The helical face of this target, a hemerythrin-like domain-containing protein, posed a mixed chemical problem. Leucine, isoleucine and valine side chains lay among small serines and long, charged lysines and arginines. A binder had to cover nonpolar surface while giving any polar group it buried a substitute for water.

Target sequence: MMNLDKYRREHADIISHVQQLKRLSAQGIALQAVAIAREVIAMSSLIKLHLSVEDRYLYPALQKADPALAAKALQYQQEMADISAQYGQFSRQWNDAQRIAEQPEHFRADANRVLKTLFERIGRENREFYPMVEAA

The starting design, an 80-residue minibinder, met this face with its second and third helices: SPEADAKRAKDKFIAVKAGVDDLADAEQLRELHKALDAFVDAVFDYDDSIKDPKKRDKLYKAGLKEIKKLLAEIQEALSR

Computed backbone of the complex, before any changes:
């Protein structure tokens, strides 16, 4: 059975960066553009690593080892590529403080869309899937 | 070779990180981001090339540990 505590800690780190990004945006996106770009970069690396490890190791191992979990693990893995691509595109678009400052409402719209999807996915893993894996 | 590629990507990341002296500089941030991203990809490509499951697991764990160390260093630098 895999140790899921490290994945939960990574989720907490990601959520902390999401919350900081929301706080900076509430202070004024154009005013905080440098700090926002830094958060986008920091989140980008953390999210990419987290999703890559889940995609390559966690979900395939569960698909092979536990038939009762296999369909759910496959569902989560299939969703992974879309989420990873969306965040990758978001981070490449908004890792530039000048662009953020020049287009604050476009940043807000993109950020709301992408971070909501990520937050909902992390929530489902924490509340539902990880406990199912640990109970099995 | 995938092993040589991973070593080059690691060396490139280390060199780029050592050159960063202004995290408000958009080009420096983007280059750091690109270099870390390439290193992560190269580690997983190397991992894919290993046929022996025990060797693959050992190399994956070593690569993952190094990536996490470098990520922590970036996050510390960005928090200043």
């Amino acid at each position: 059975m895999m140790n899921l505590d490290k994945y939960r800690r990574e989720h907490a780190d990601i959520i902390s960066h999401v919350q900081q990004l929301k706080r900076l945006s509430a202070q004024g996106i154009a005013l905080q553009a440098v700090a926002i770009a830094r958060e986008v970069i920091a989140m980008s690396s953390l999210i990419k690593l987290h999703l890559s490890v889940e995609d390559r190791y966690l979900y395939p191992a569960l698909q092979k080892a536990d038939p009762a979990l296999a369909a759910k693990a496959l569902q989560y893995q299939q969703e992974m590529a879309d989420i990873s691509a969306q965040y990758g595109q978001f981070s490449r678009q908004w890792n530039d403080a000048q662009r953020i400052a020049e287009q604050p409402e476009h940043f807000r719209a993109d950020a709301n869309r992408v971070l909501k999807t990520l937050f909902e996915r992390i929530g489902r893993e924490n509340r539902e899937f990880y406990p199912m894996v640990e109970a099995a | 070779s995938p092993e040589a590629d991973a070593k080059r990507a690691k060396d490139k990341f280390i060199a780029v990180k050592a050159g960063v002296d202004d995290l408000a500089d958009a080009e420096q941030l983007r280059e750091l981001h690109k270099a870390l991203d390439a290193f992560v990809d190269a580690v997983f490509d190397y991992d894919d090339s290993i046929k022996d499951p025990k060797k693959r697991d050992k190399l994956y764990k070593a690569g993952l540990k190094e990536i996490k160390k470098l990520l922590a260093e970036i996050q510390e630098a960005l928090s200043r």

All structures and outcomes here were computed rather than measured, each effect reflecting how a predicted interface was rated.

## Candidate 1: R8K

R8, on the binder's first helix, had no lasting contact with the target. Computed binding stayed level with R8K, and the starting design remained the running best. The lysine also found no partner, as might be expected of a swap that kept the charge and lay away from the interface.

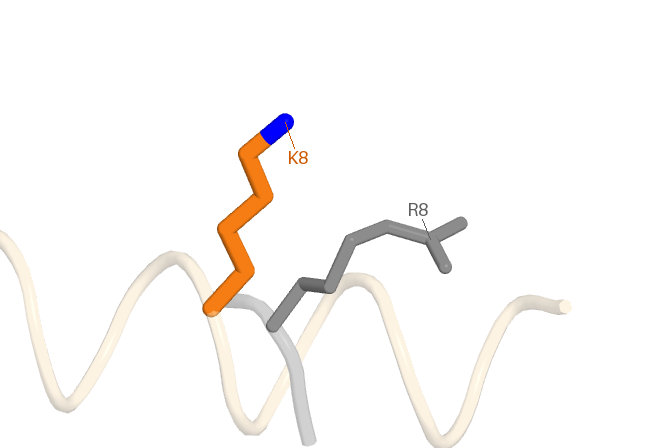
The R8K replacement, with the old side chain in gray and the new in orange; target residues, blue in other close-ups, are too distant to appear. Only one of the repeated predictions is pictured each time, with dashes for its possible hydrogen bonds; some don't hold up in repeat predictions, and the text doesn't count them.

## Candidate 2: L23Q + D41E

The binder's loop residue L23 grazed target R38, while D41 on helix 2 formed a salt bridge with target K48. The double replacement was predicted to bind worse and was dropped. It could not be placed reliably on the target, so its contacts offered no explanation and neither change could be singled out.

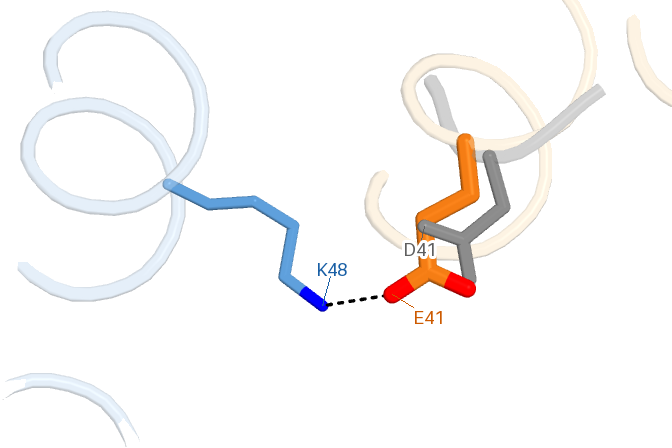
The D41E replacement beside target K48.

## Candidate 3: L64I

From binder helix 3, L64 rested against target L49 and V53. L64I made no real difference to predicted binding and was not kept. Isoleucine reached L49 but not V53, which suggested that the leucine's contact with V53 contributed little.

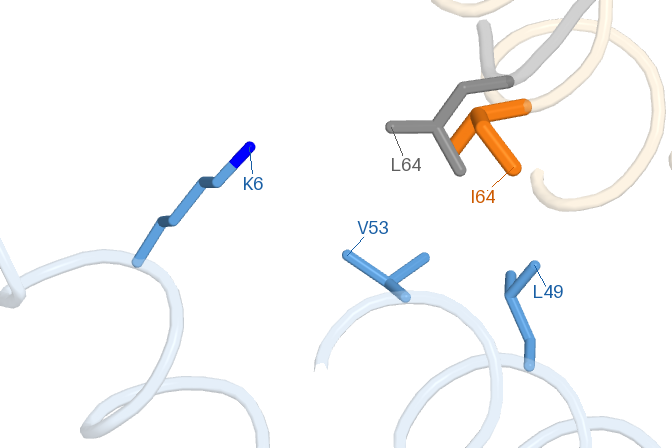
The L64I replacement with target K6, L49 and V53.

## Candidate 4: D41N

D41N put a neutral amide in place of the binder carboxylate that paired with target K48. Computed binding went down, and the aspartate stayed. No dependable arrangement of the complex emerged, but since asparagine is nearly the same size as aspartate, the lost charge was the likely cause.

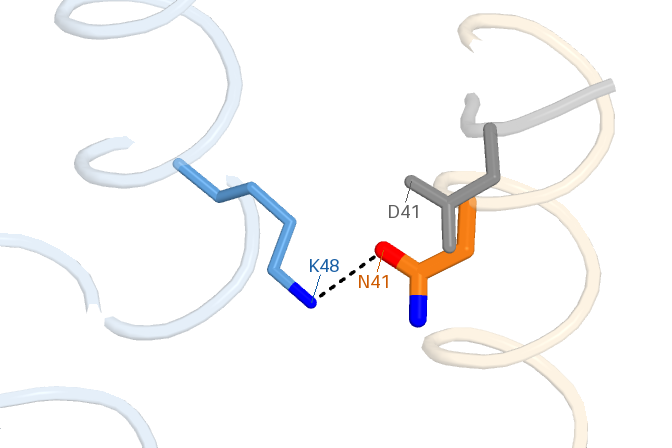
The D41N replacement beside target K48.

## Candidate 5: R56Q

The binder's R56, on helix 3, lay near a positive charge with the same number, the target's R56. With glutamine there, the design was predicted to bind about as well, and the running best stood. Q56 made no steady contact, so the repulsion it removed had probably been minor.

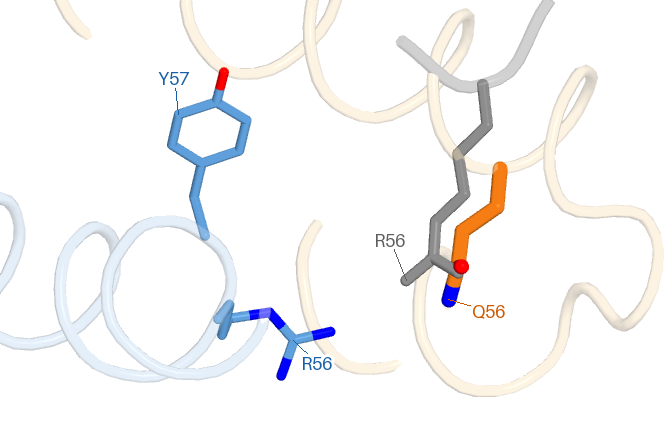
The binder's R56Q replacement with target R56 and Y57.

## Candidate 6: D37K

D37, one turn from D41 on binder helix 2, also formed a salt bridge with target K48. Reversing its charge lowered computed binding, and the candidate was set aside. Its position on the target was uncertain, though a lysine facing K48 would plausibly have turned attraction into repulsion.

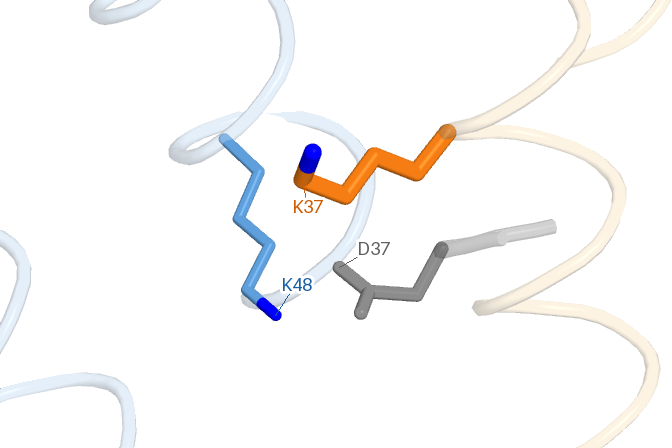
The D37K replacement beside target K48.

## Candidate 7: F44E

The ring of F44, farther along binder helix 2, lay against target S52. F44E was predicted to bind worse, so phenylalanine was retained. There was no trustworthy complex to inspect. A carboxylate probably covered this surface less well than a ring and was more costly to remove from water.

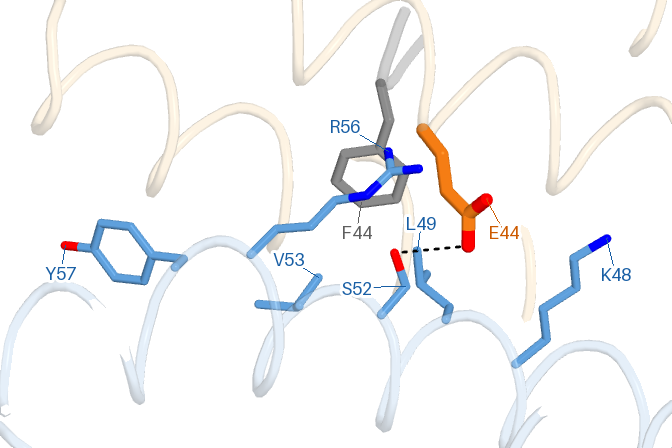
The F44E replacement among target K48, L49, S52, V53, R56 and Y57.

## Candidate 8: L64E

L64E introduced an acid where the binder's leucine had touched target L49 and V53. Computed binding went up sharply, and this candidate became the running best.

E64 kept the contact with V53 and formed a salt bridge with target K6, despite lying near the negative charge of target E10. Elsewhere, binder F44 gained contact with target L49 and V53, and binder D45 took over from D47 in pairing with target R56. Glutamate probably suited this spot because its methylene groups could lie on nonpolar surface while its tip reached the lysine, a pairing unavailable to leucine or isoleucine.

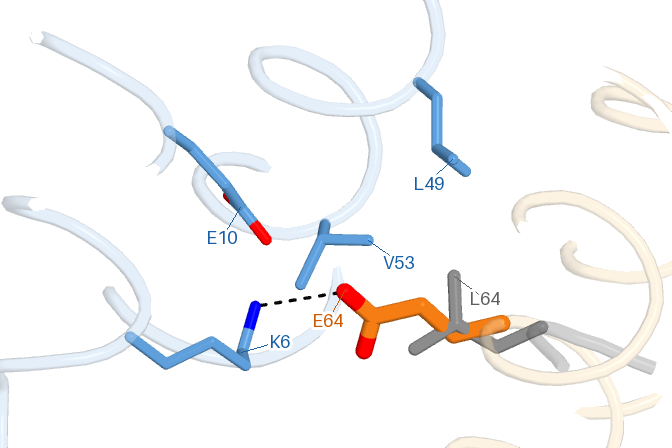
The L64E replacement with target K6, E10, L49 and V53.

## Candidate 9: L29D + D37T

On helix 2 of the running best, L29 leaned on target R38 and I41, while D37 hydrogen-bonded to target S45 and lay against K48. This pair was predicted to bind far worse and was discarded. The binder had no well-defined placement. Lost nonpolar contact at 29, lost charge at 37, or both could have been responsible.

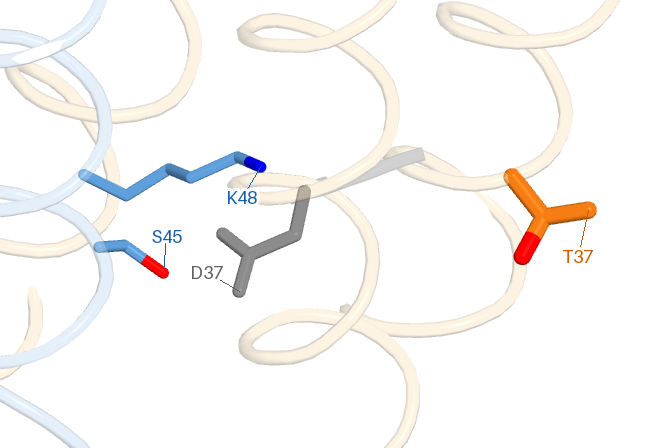
The D37T replacement with target S45 and K48, the variant overlaid on the earlier design's pose.

## Candidate 10: Y60F

Y60, on binder helix 3, touched target R56 and Y57 and hydrogen-bonded to the backbone of that arginine. Removing its hydroxyl through Y60F sent computed binding steeply down, and the running best was unchanged.

The new ring lay against target V53 and Y57 without the hydrogen bond. That loss may have mattered in this setting, but binder H33 and L78 gained contacts elsewhere, and the structure did not clearly account for so large a fall.

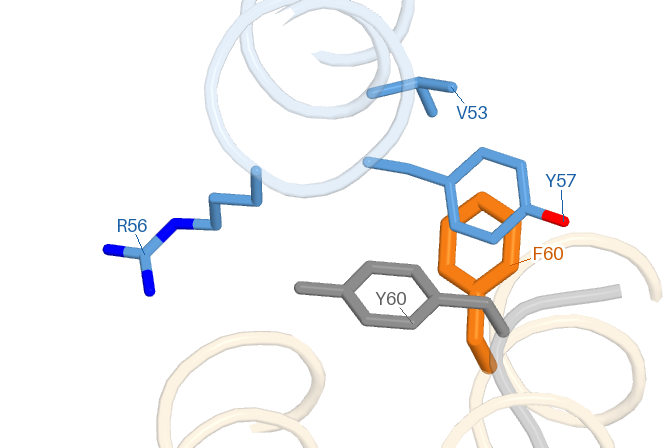
The Y60F replacement with target V53, R56 and Y57.

## Candidate 11: L36F

L36, on binder helix 2, only brushed target S45. L36F was predicted to bind better and joined L64E in the running best. The phenylalanine settled against S45, binder L23 closed onto target R38, and binder H33 gained contact with target S91 and a hydrogen bond to N95. The larger ring probably filled room left above the small serine.

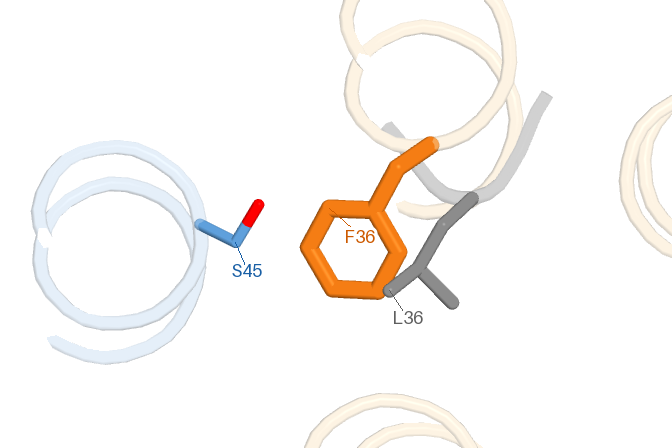
The L36F replacement beside target S45.

## Candidate 12: E64Y + L71W

Both replacements placed aromatic rings on binder helix 3, where E64 had paired with target K6 and touched V53, and L71 had covered target S45 and L46. Computed binding fell a long way, and neither was carried forward.

Y64 hydrogen-bonded to target E10 and touched L49 and V53, but the salt bridge was gone. W71 met target I41 and S45 and left L46. The missing charge pair or the bulk of tryptophan could each have contributed.

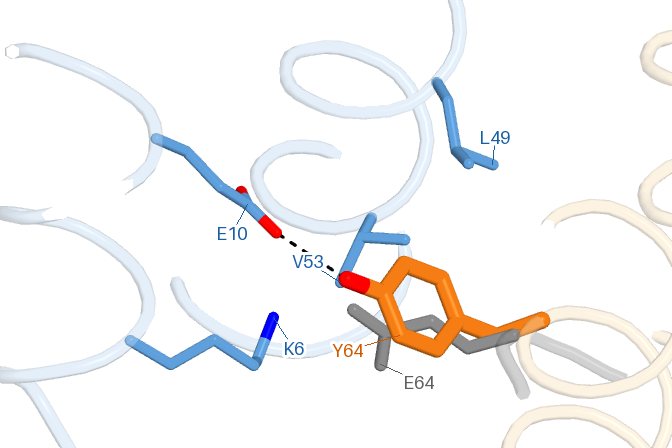
The E64Y replacement with target K6, E10, L49 and V53.

## Candidate 13: Y60F + I74L

Binder Y60 still touched target R56 and Y57 and held its hydrogen bond to the R56 backbone, while I74, also on helix 3, had no steady partner. Together, Y60F and I74L raised computed binding, and both entered the running best.

F60 again lay against target V53 and Y57, and L74 just reached target S45. The backbone of binder L78 gained a hydrogen bond to target R38. These small changes did not explain the contrast with candidate 10. The effect of F60 apparently depended on its surroundings, which now included both F36 and L74, and I74L was never tested alone.

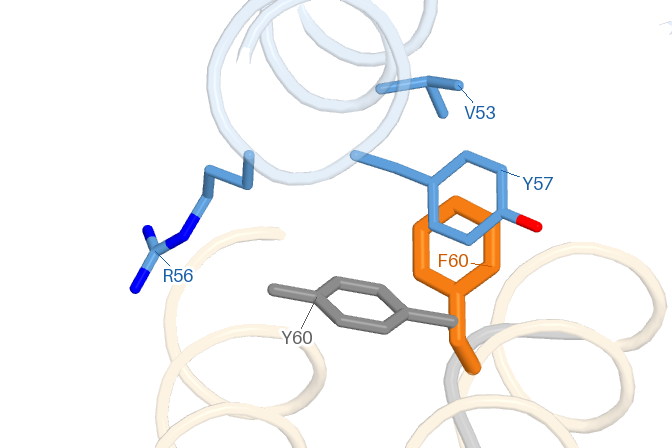
The Y60F replacement with target V53, R56 and Y57.

## Candidate 14: F44D + K61V

Binder F44 now spanned target L49, S52 and R56, and K61 on helix 3 made glancing contact with target Y57. The candidate was predicted to bind much worse and was rejected.

D44 hydrogen-bonded to S52 and formed a salt bridge with R56 but no longer covered L49, while V61 had no stable contact. Salt bridges from binder D45 to target R56 and from binder K68 to target E10 disappeared. Read alongside F44E, this suggested that an acid could not stand in for the ring, although K61V may have shared the blame.

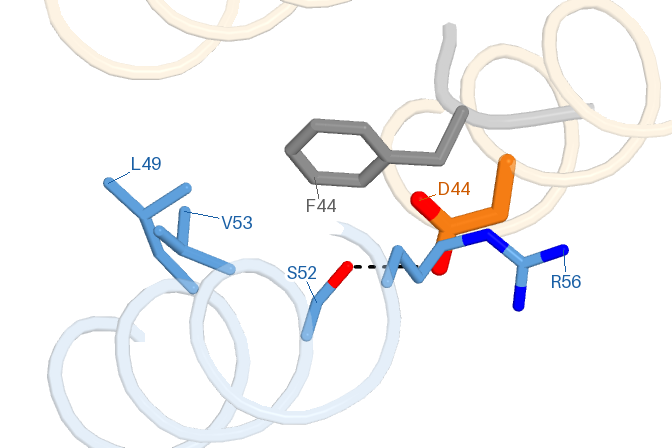
The F44D replacement with target L49, S52, V53 and R56.

## Candidate 15: L71V + L78E

Toward the end of binder helix 3, L71 sat on target S45 and L46. L78 nestled against target R38, I41 and A42, with its backbone bonded to R38. Computed binding dropped heavily with this pair, so both leucines stayed.

The binder shifted on the target. V71 touched target A42 and L46, while E78 hydrogen-bonded to target Q20 and approached the like charge of E39. The leucines had probably helped hold the helix in register, though their separate roles were unresolved.

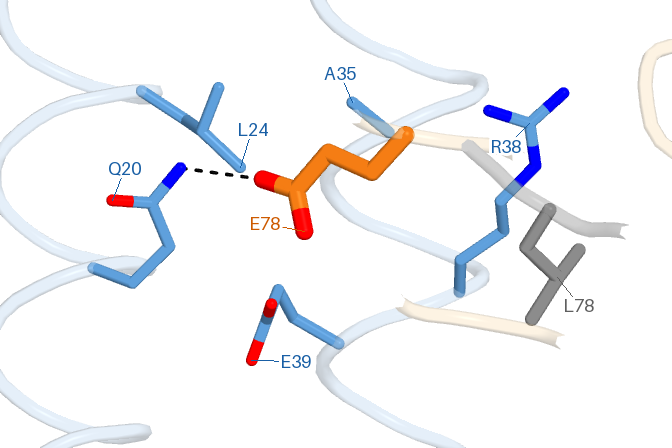
The L78E replacement with target Q20, L24, A35, R38 and E39, the old binder overlaid on the new pose.

## Candidate 16: H33Q + S79A

H33, on binder helix 2, touched target I41 and S91 and hydrogen-bonded to N95, while S79 near the binder's end skimmed target R38. Predicted binding was essentially unchanged, and the pair was not adopted.

Q33 kept the I41 contact and hydrogen-bonded to target S44, S91 and N95. A79 had no lasting partner, and binder L78 lost its hold on R38. Glutamine seemed a workable substitute for histidine, though gains and losses may have cancelled.

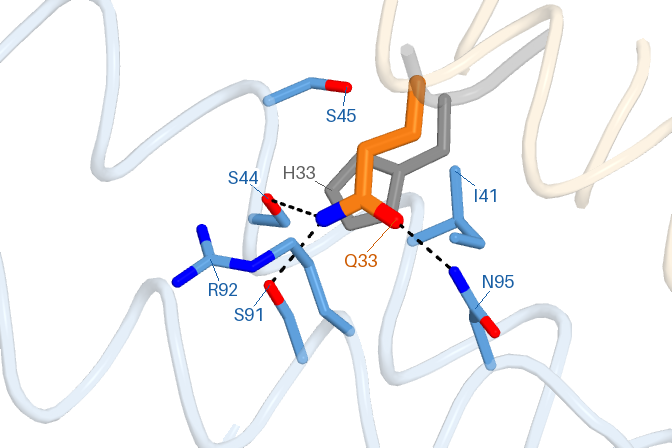
The H33Q replacement with target I41, S44, S45, S91, R92 and N95.

## Candidate 17: I67V + Q75E

On binder helix 3, I67 contacted target L49, and Q75 lay against target A42, hydrogen-bonding to its backbone and to H17. Computed binding held steady, leaving the running best in place. V67 still reached L49, whereas E75 only grazed H17 and A42, so the glutamine's hydrogen bonds appeared dispensable.

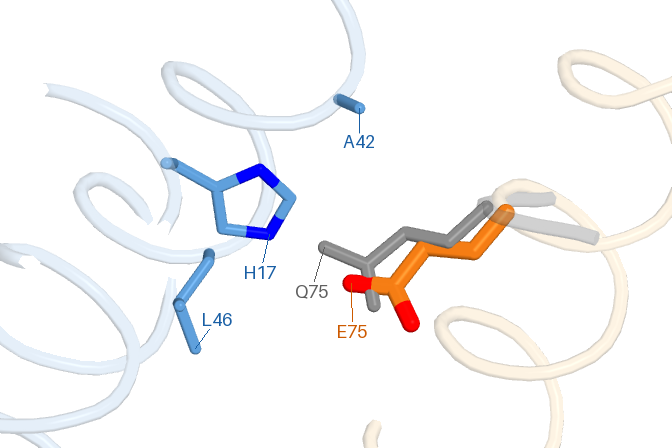
The Q75E replacement with target H17, A42 and L46.

## Candidate 18: D37E

D37E lengthened the binder acid that lay against target K48. The design was predicted to bind neither better nor worse, and aspartate was kept. E37 stayed against K48 and added a salt bridge to target R92. Keeping the negative charge may have been enough, with the new pairing perhaps offset by the cost of ordering a longer side chain.

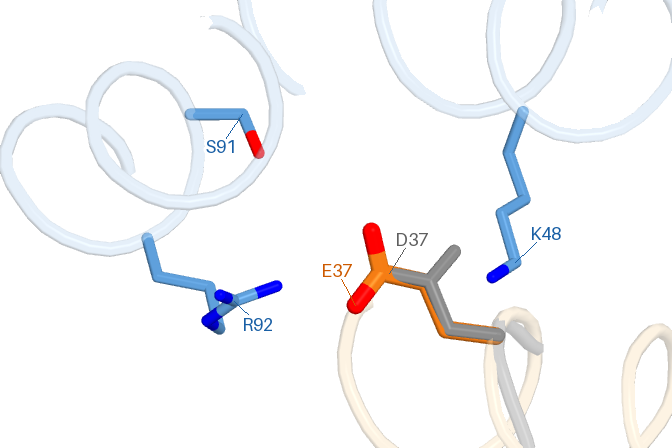
The D37E replacement with target K48, S91 and R92.

## The preferred design and its interface

The best design overall was candidate 13, which carried L36F + Y60F + L64E + I74L and was predicted to bind far better than the start, with a confidently modelled interface.

Final sequence: SPEADAKRAKDKFIAVKAGVDDLADAEQLRELHKAFDAFVDAVFDYDDSIKDPKKRDKLFKAGEKEIKKLLAELQEALSR

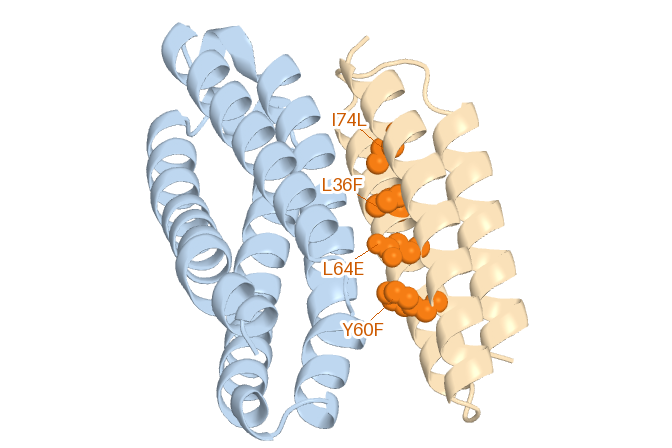
The whole final complex, with the target in pale blue, the binder in pale orange and the side chains that differ from the start as orange spheres.

The predictions favored acids facing the target's basic residues. The largest gain came from glutamate at binder position 64, which reached target K6 while touching V53. Near target K48, they favored aspartate at binder position 41 and accepted either acid at 37. Binder D45 and D48 paired with target R56, although neither was varied.

Between these charges, the favored side chains were nonpolar: binder F36 over target S45, F44 across target L49 and S52, and probably leucines at binder positions 29, 71 and 78, which were changed only alongside other residues. Binder position 60 held a ring against target Y57, but the choice between tyrosine and phenylalanine depended on the rest of the design. Binder positions 33, 67 and 75 tolerated the similarly sized substitutes tried.

The predictions argued against neutralizing binder position 41, putting a positive charge at 37, or trading the ring at 44 for an acid. Paired changes also cautioned against large aromatics at 64 and 71 and acids at 29 or 78. An acid in place of a nonpolar residue improved computed binding only at 64, where it gained a charged partner and kept part of the original packing.